# Sequential residue swaps in a minibinder against enoyl-CoA hydratase/carnithine racemase

The target is enoyl-CoA hydratase/carnithine racemase.

Target sequence: MEFTTLTVNIANHVATVTLNRPDVRNAFNETVIAEVTGAFRALGDMDEVRAIVLAGNGPAFCAGADLNWMKKMAGYSDDQNRADALTLAQMLHTVWSCPRPVIARIQGDTYAGGMGLVAACDIAVAAEHAHFCLSEARLGLLPATISPYVIRAMGEQAARRYFITAERFDSAEALRLGFVHAVVPAEALDAKVAELATALVGNSPNAVRESKRLVQDIAGQVIDDDLLADTADRIAKIRASEEGKEGVRSFLEKRSPSWRPA

Starting binder sequence: SEIAKMLRERIAALNLILFEVENQIAEKKESKAEWEAKLAADPGNQYAAIGVKAYQEHVEYYEAARGDLKGEIKELEEELAKQ

Folding the sequences together gives this model.
């Protein structure tokens, strides 16, 4: 797979997907959407990839929709607009459902669809100076395709405010809302991301994948007998798995489990 | 006419984008000023210098986009006047 809008580097079981349109602030267009979708699908199938870091080059993480793309969309039919929106929705779902944990490395400003991309990741680490904005209402639009992820990431009460005010907020507010998990000085960003990636690589790959899926499947469900049975089945299944057995065996034998890199 | 309606709708859409570009310029200038204050308080702070450069690049990008949008709107307005 060849990329023109991003780069992919795999080292030490971590794949770094770097948005590489810094001249336009890593804004989305149809090509970025296709390449991110393709990259995450490919990486999600690679056993050697234990974690994915989503990063960006330049002064912004992602400005949202490309200005030239927005101009083209102004001339689109209803069917063309729906098709474009669906590709963005599918990209976000591909990142969100990726069977590898995803860390967003947020080095700079993140607007609109860019906030959706962050919210689709499992972990978000931001530089102190980064700012965030759900700017869609300023344009007479709404953040529809990103809303399932953003609402989950910041909470319904916060989303009610920020969706309608379209006000800009800083990384301290993003941390307070839970939209990002950590805020560090710019010079500490790589170290913090590496710390988290190392923890992920040290854990059972199957357990990490199933834990990510568990959150997605269980959150928001009514706690009833079917859910009790489902969760009991999941723990029984993972205990019976090869990595579940290896985890117990390696602990009892006082050795490192087989999934841990040398 | 149908062409005139399409031109009016396109002009309206571009003006909304222009409005957001103006917001971006204002916000990026404000952030640049914050980094300039940090740099003035500690001239050896390399991260403050990077911040000033980053937000200056943002401002330049959006100012160029503003100029391009204004030009395109003017061309469409001239075409509308011919309808």
């Amino acid at each position: 797979m060849e990329f023109t809008t991003l780069t992919v580097n795999i080292a030490n079981h971590v794949a770094t997907v770097t948005l590489n349109r810094p001249d336009v602030r890593n804004a989305f267009n149809e090509t970025v959407i296709a390449e991110v979708t393709g990259a995450f699908r490919a990486l999600g199938d690679m056993d050697e990839v234990r974690a994915i870091v989503l990063a960006g080059n330049g002064p912004a993480f992602c400005a949202g929709a490309d200005l030239n793309w927005m101009k083209k969309m102004a001339g689109y039919s209803d069917d063309q607009n729906r098709a474009d929106a669906l590709t963005l929705a599918q990209m976000l779902h591909t990142v969100w459902s990726c069977p590898r944990p995803v860390i967003a490395r947020i080095q700079g400003d993140t607007y609109a669809g860019g906030m959706g991309l962050v919210a689709a990741c499992d972990i978000a680490v931001a530089a102190e100076h980064a700012h965030f904005c759900l700017s869609e209402a300023r344009l007479g639009l709404l953040p529809a395709t990103i809303s399932p992820y953003v609402i989950r990431a910041m909470g319904e009460q916060a989303a009610r405010r920020y969706f309608i005010t379209a006000e800009r907020f800083d990384s301290a507010e993003a941390l307070r809302l839970g939209f990002v998990h950590a805020v560090v000085p710019a010079e500490a960003l790589d170290a913090k991301v590496a710390e988290l990636a190392t923890a992920l690589v040290g854990n059972s790959p199957n357990a990490v994948r199933e834990s990510k899926r568990l959150v997605q499947d269980i959150a928001g469900q009514v706690i009833d007998d079917d859910l009790l049975a489902d969760t009991a089945d999941r723990i029984a299944k993972i205990r019976a798995s090869e990595e579940g057995k290896e985890g117990v065996r390696s602990f009892l034998e006082k050795r490192s489990p087989s999934w841990r890199p040398a | 006419s149908e062409i005139a309606k399409m031109l009016r709708e396109r002009i309206a859409a571009l003006n909304l984008i222009l409005f957001e570009v103006e917001n971006q310029i204002a916000e990026k200038k404000e952030s640049k000023a914050e980094w300039e204050a940090k740099l003035a308080a500690d001239p050896g702070n390399q991260y403050a210098a990077i911040g000033v450069k980053a937000y200056q690049e943002h401002v330049e990008y959006y100012e160029a986009a503003r100029g391009d949008l204004k030009g395109e709107i003017k061309e469409l307005e001239e075409e509308l006047a011919k309808q």

Both the structures and the binding changes described here are computed, not measured: a model scores predicted interfaces, and each variant is compared with the best design up to that point, called the baseline.

## 1. H to D at position 58

Position 58 lies on the binder's second helix, facing a loop of the target. In the starting design, H58 hydrogen-bonds to the target's R25 and to the backbone of P59, and it also rests against R25, P59 and A60. The swap replaces this ring with a shorter, negatively charged side chain.

The variant is expected to enhance affinity, so D58 is carried forward into the baseline. D58 gives up the contacts with P59 and A60 but forms a salt bridge with the target's R25. The likely reason is charge: an acid pairs well with arginine, apparently enough to outweigh the nearby like charge of the target's D109.

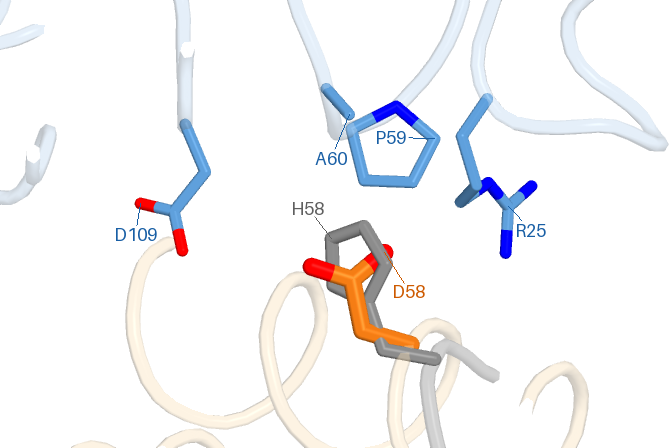
Close-up of the H to D swap at position 58, with the old side chain in gray, the new one in orange, and target residues R25, P59, A60 and D109 in blue. These views use one predicted model apiece and draw its polar contacts as dashes; a bond that most other predictions lack is treated as absent in the text.

## 2. S to Q at position 31

S31 sits toward the end of the binder's first helix, where it hydrogen-bonds to the target's R168. Glutamine is also polar and uncharged, but longer.

This swap is expected to reduce affinity, and the baseline keeps S31. Q31 reaches different partners, hydrogen-bonding to the target's D109 and H131 while the bond to R168 disappears. Elsewhere, the binder's W35 loses its contact with E128 and I50 loses its contact with A186. Since Q31 gains hydrogen bonds of its own, the contacts do not clearly explain the result; the losses around it may contribute.

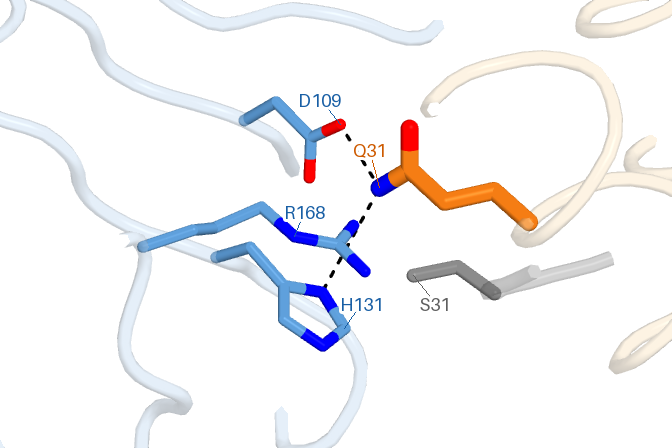
Close-up of the S to Q swap at position 31, with target residues D109, H131 and R168.

## 3. Y to L at position 61

Y61, on the second helix, lies against the target's D23, V24 and R25. Leucine keeps a greasy side chain there but removes the aromatic ring and its hydroxyl.

The variant is expected to reduce affinity strongly, and Y61 stays. L61 still touches the target's D23 and R25 but no longer reaches V24, and the binder's W35 loses its contact with E128. A plausible reason is size: leucine is smaller than tyrosine and lacks its flat ring, so it covers less of this loop.

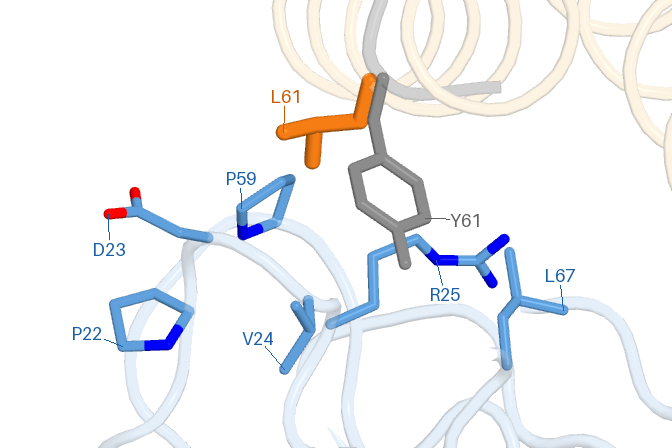
Close-up of the Y to L swap at position 61, with target residues P22, D23, V24, R25, P59 and L67.

## 4. E to F at position 20

E20 is near the middle of the first helix. It forms a salt bridge with the target's R138 and also lies against L139. Phenylalanine trades the negative charge for a large hydrophobic ring.

With this change the design is expected to reduce affinity, so E20 remains. F20 keeps the contact with the target's L139 and adds one with L67, yet the salt bridge to R138 is gone. The added hydrophobic contact probably does not repay the lost charge pairing.

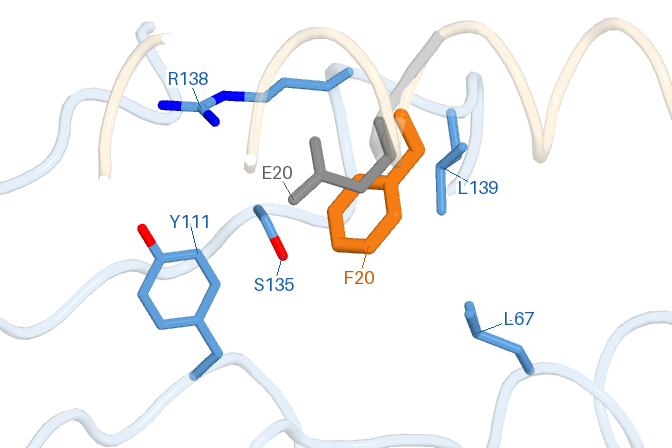
Close-up of the E to F swap at position 20, with target residues L67, Y111, S135, R138 and L139.

## 5. R to Q at position 10, with Q to R at position 24

Two swaps on the first helix are made together. R10 hydrogen-bonds to the backbone of the target's K71, while Q24 rests against the target's Y111. The pair removes a positive charge at one position and adds one at the other.

Together they are expected to enhance affinity, and both Q10 and R24 enter the baseline. Q10 has no steady contact with the target. R24 keeps its place against Y111 and hydrogen-bonds to S135 and to the backbone of A63; the binder's F19 also comes to rest on the target's R138. The longer, charged arginine offers more polar reach, which may help, but the two swaps are never separated, so neither can take the credit.

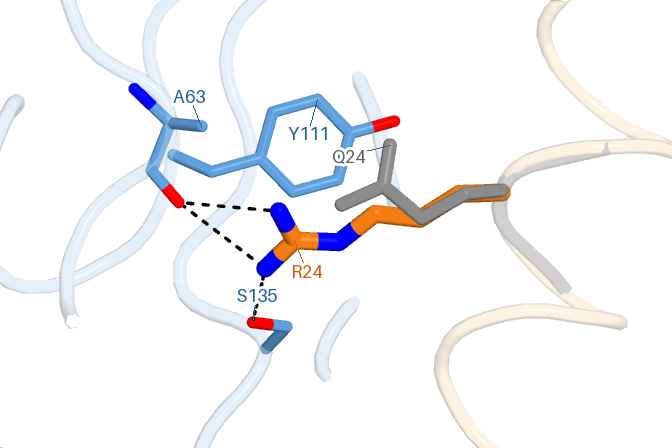
Close-up of the Q to R swap at position 24, with target residues A63, Y111 and S135.

## 6. E to K at position 20, with E to K at position 57

Here two acids become bases. E20 pairs with the target's R138 and touches L139. E57, on the second helix, hydrogen-bonds to the target's R25 through its own backbone and lies against P59.

The double variant is expected to reduce affinity strongly, and both glutamates are kept. The model no longer places the binder with confidence, so no new contacts can be read. Both swaps put a positive charge near a target arginine, and repulsion is a likely cause, though the share of each swap is unknown.

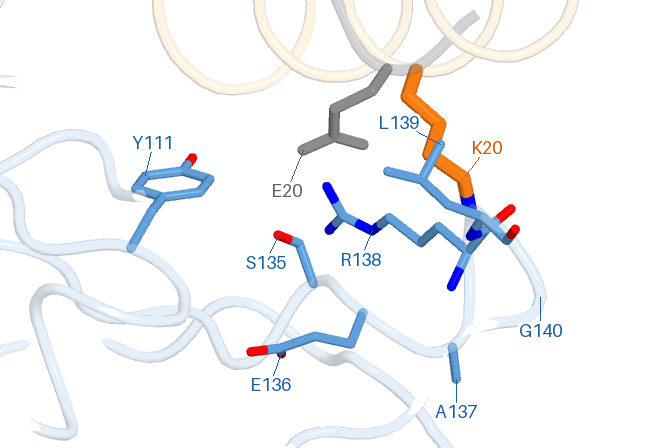
Close-up of the E to K swap at position 20, laid onto the earlier design's pose, with target residues Y111, S135, E136, A137, R138, L139 and G140.

## 7. Y to H at position 55, with E to N at position 72

Both positions are on the second helix. Y55 hydrogen-bonds to the target's D109, H131 and the backbone of H129, and lies against D109 and H129. E72 forms a salt bridge with the target's K71.

This pair is expected to reduce affinity, so Y55 and E72 stay. H55 retains only the hydrogen bond to the backbone of H129, and N72 makes little more than glancing contact with K71. The loss of the large tyrosine and of an acid facing a lysine would both be expected to hurt, but the pair does not show which matters more.

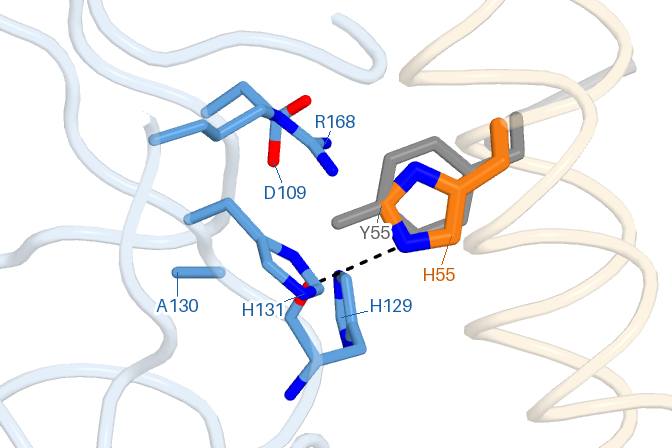
Close-up of the Y to H swap at position 55, with target residues D109, H129, A130, H131 and R168.

## 8. L to M at position 16

L16, on the first helix, only grazes the target's L139. Methionine is similarly hydrophobic but longer and more flexible.

The swap is expected to leave affinity about the same, and the baseline keeps L16. M16 does settle more firmly against the target's L139. The exchange of one greasy side chain for another is a mild one, which may be why so little changes.

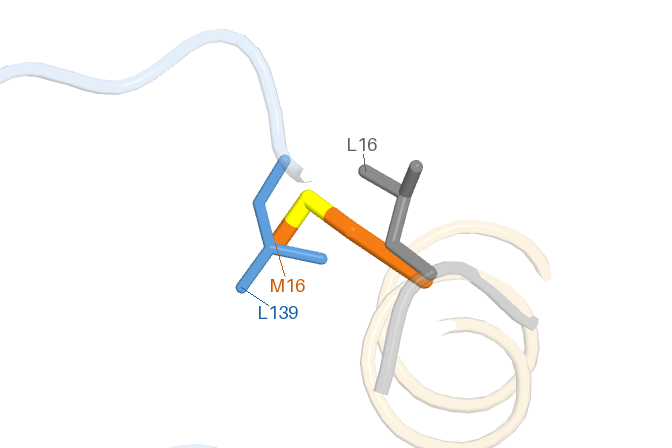
Close-up of the L to M swap at position 16, with target residue L139.

## 9. A to L at position 13

A13 lies one turn before I17 on the first helix and has only a marginal contact with the target's A74. Leucine adds hydrophobic bulk.

Affinity is expected to stay about the same, and A13 is retained. L13 rests on the target's K71 and A74, but nearby binder residues lose ground: I17 no longer touches K71, F19 leaves R138 and V21 leaves L67. The gain from the bulkier side chain is probably offset by these losses.

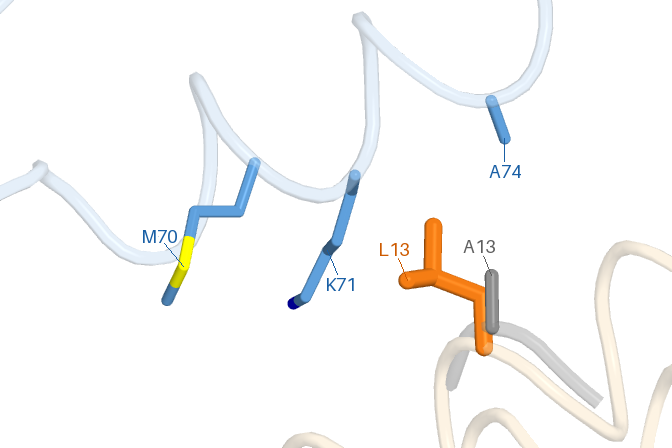
Close-up of the A to L swap at position 13, with target residues M70, K71 and A74.

## 10. I to E at position 17, with R to F at position 24

I17 covers the target's M70 and K71. R24 rests against the target's Y111 and hydrogen-bonds to S135 and the backbone of A63. One swap puts a charge in a hydrophobic position; the other replaces a charged side chain with a greasy ring.

The variant is expected to reduce affinity strongly, and I17 and R24 both remain. Its placement on the target is no longer reliable, so there are no contacts to compare. A charged side chain is a poor match for M70, and phenylalanine cannot form R24's hydrogen bonds; either could be responsible.

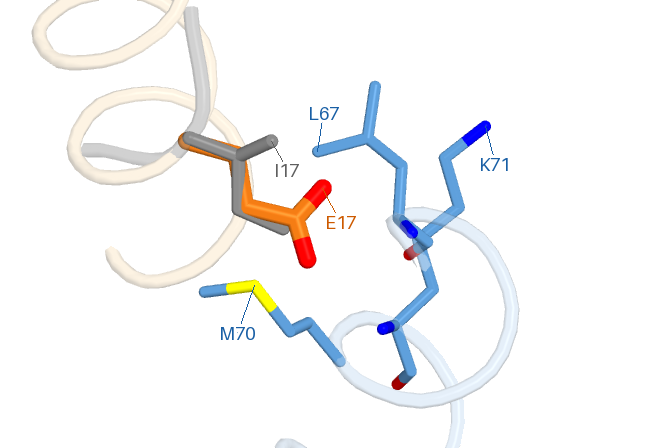
Close-up of the I to E swap at position 17, with target residues L67, M70 and K71.

## 11. E to F at position 27

E27, on the first helix, hydrogen-bonds to the target's Y111, forms a salt bridge with R138 and lies against R168, to which its backbone also hydrogen-bonds. Phenylalanine removes the charge.

This swap is expected to reduce affinity, and E27 stays. F27 keeps both contacts with the target's R168 but loses Y111 and R138. A hydrophobic ring cannot replace an acid's pairing with arginine, which is the probable reason.

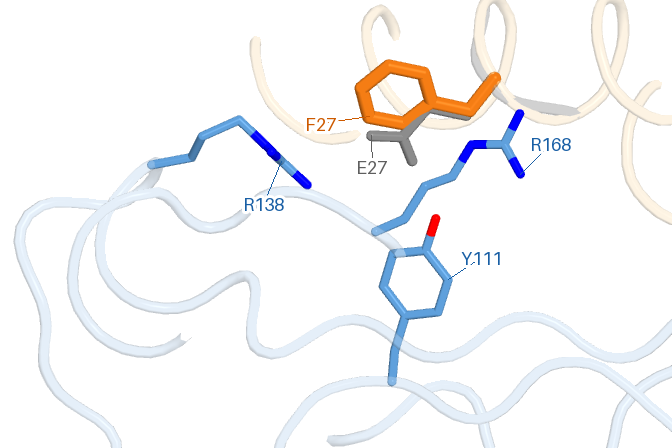
Close-up of the E to F swap at position 27, with target residues Y111, R138 and R168.

## 12. Y to S at position 47

Y47 is near the start of the second helix and lies against the target's P185 and E187. Serine is far smaller, but still polar.

The variant is expected to enhance affinity, and S47 joins the baseline. S47 still touches P185, its side chain hydrogen-bonds to the backbone of A186, and its own backbone hydrogen-bonds to E187. The binder's Q46 also gains a contact with E187. The smaller side chain may allow a closer approach with more polar contacts.

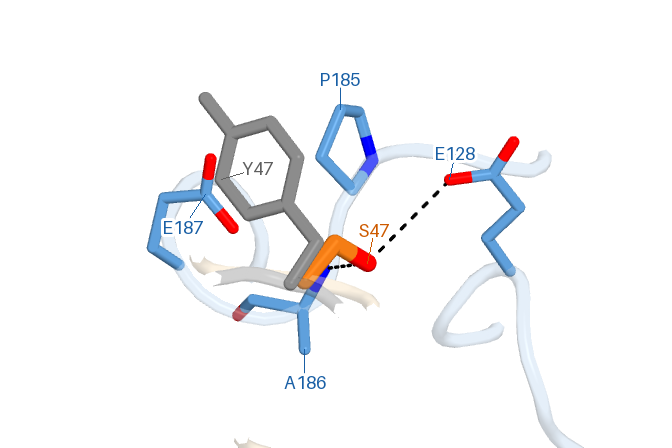
Close-up of the Y to S swap at position 47, with target residues E128, P185, A186 and E187.

## 13. Y to F at position 61

Y61 again rests on the target's D23, V24 and R25. This time the swap removes only the hydroxyl and leaves the aromatic ring.

Affinity is expected to remain about the same, and the baseline retains Y61. F61 touches the same three target residues. The ring therefore seems to do the work, with the hydroxyl contributing little.

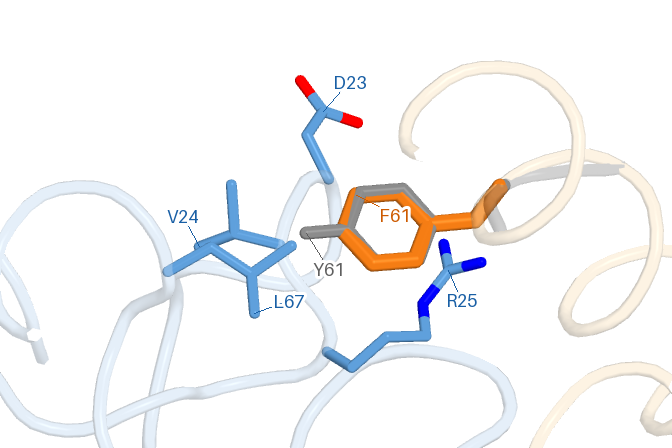
Close-up of the Y to F swap at position 61, with target residues D23, V24, R25 and L67.

## 14. D to N at position 58

D58, introduced earlier, forms a salt bridge with the target's R25 while sitting near the like-charged D109. Asparagine is almost the same size but neutral.

The swap is expected to reduce affinity strongly, and D58 is kept. The predicted pose shifts, N58 has no steady contact with the target, and the binder's Q46 and S47 lose their contacts with E187 and P185. With size nearly constant, the missing negative charge is the likely cause.

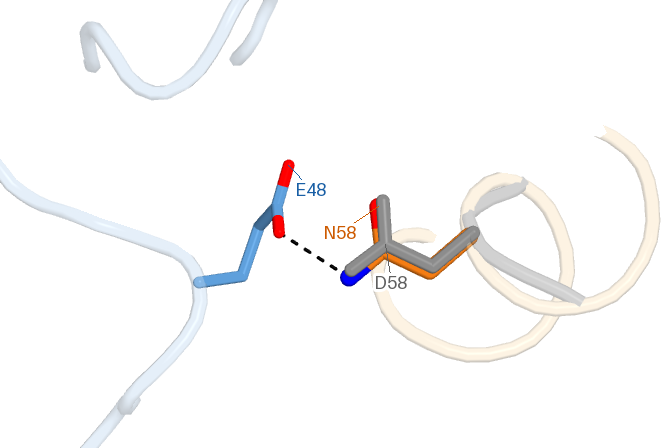
Close-up of the D to N swap at position 58, with the old binder laid onto the new pose and target residue E48 shown.

## The final design

The best design carries D58, Q10, R24 and S47, and is expected to enhance affinity strongly relative to the start.

Final binder sequence: SEIAKMLREQIAALNLILFEVENRIAEKKESKAEWEAKLAADPGNQSAAIGVKAYQEDVEYYEAARGDLKGEIKELEEELAKQ

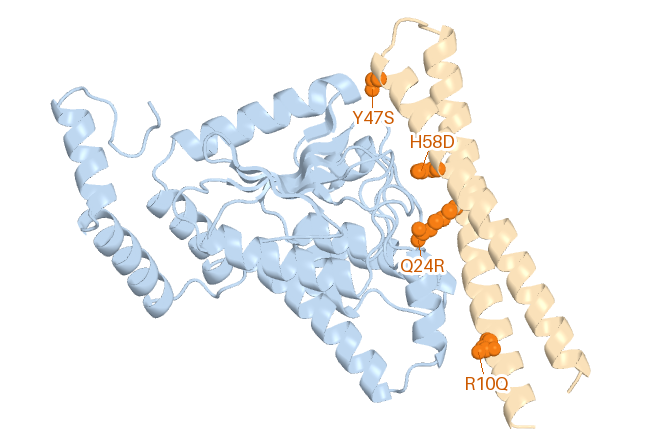
The whole final complex, with the target in pale blue, the binder in pale orange, and the side chains that differ from the start as orange spheres.

## What this target favors in a binder

The predictions favor acids opposite the target's basic residues. Position 58 shows this best: aspartate, facing R25, is preferred to histidine and strongly preferred to asparagine. Glutamates at 20 and 27 suit R138, and phenylalanine is a poor substitute at either. Lysines at 20 and 57 are best avoided, although they were tried only together.

Position 61 needs an aromatic ring over the loop at D23 to R25; phenylalanine serves about as well as tyrosine, but leucine does not. Position 47 favors a small, polar serine near P185 to E187 over a bulky tyrosine, and position 31 favors serine over glutamine.

Other lessons are less certain because swaps were paired. A hydrophobic residue at 17, arginine at 24, tyrosine at 55 and an acid at 72 all fit the predicted contacts, but none was tested alone. Positions 13 and 16 tolerate changes among hydrophobic side chains, with little predicted gain. Above all, the predictions warn against giving up a charge pair for greasy bulk.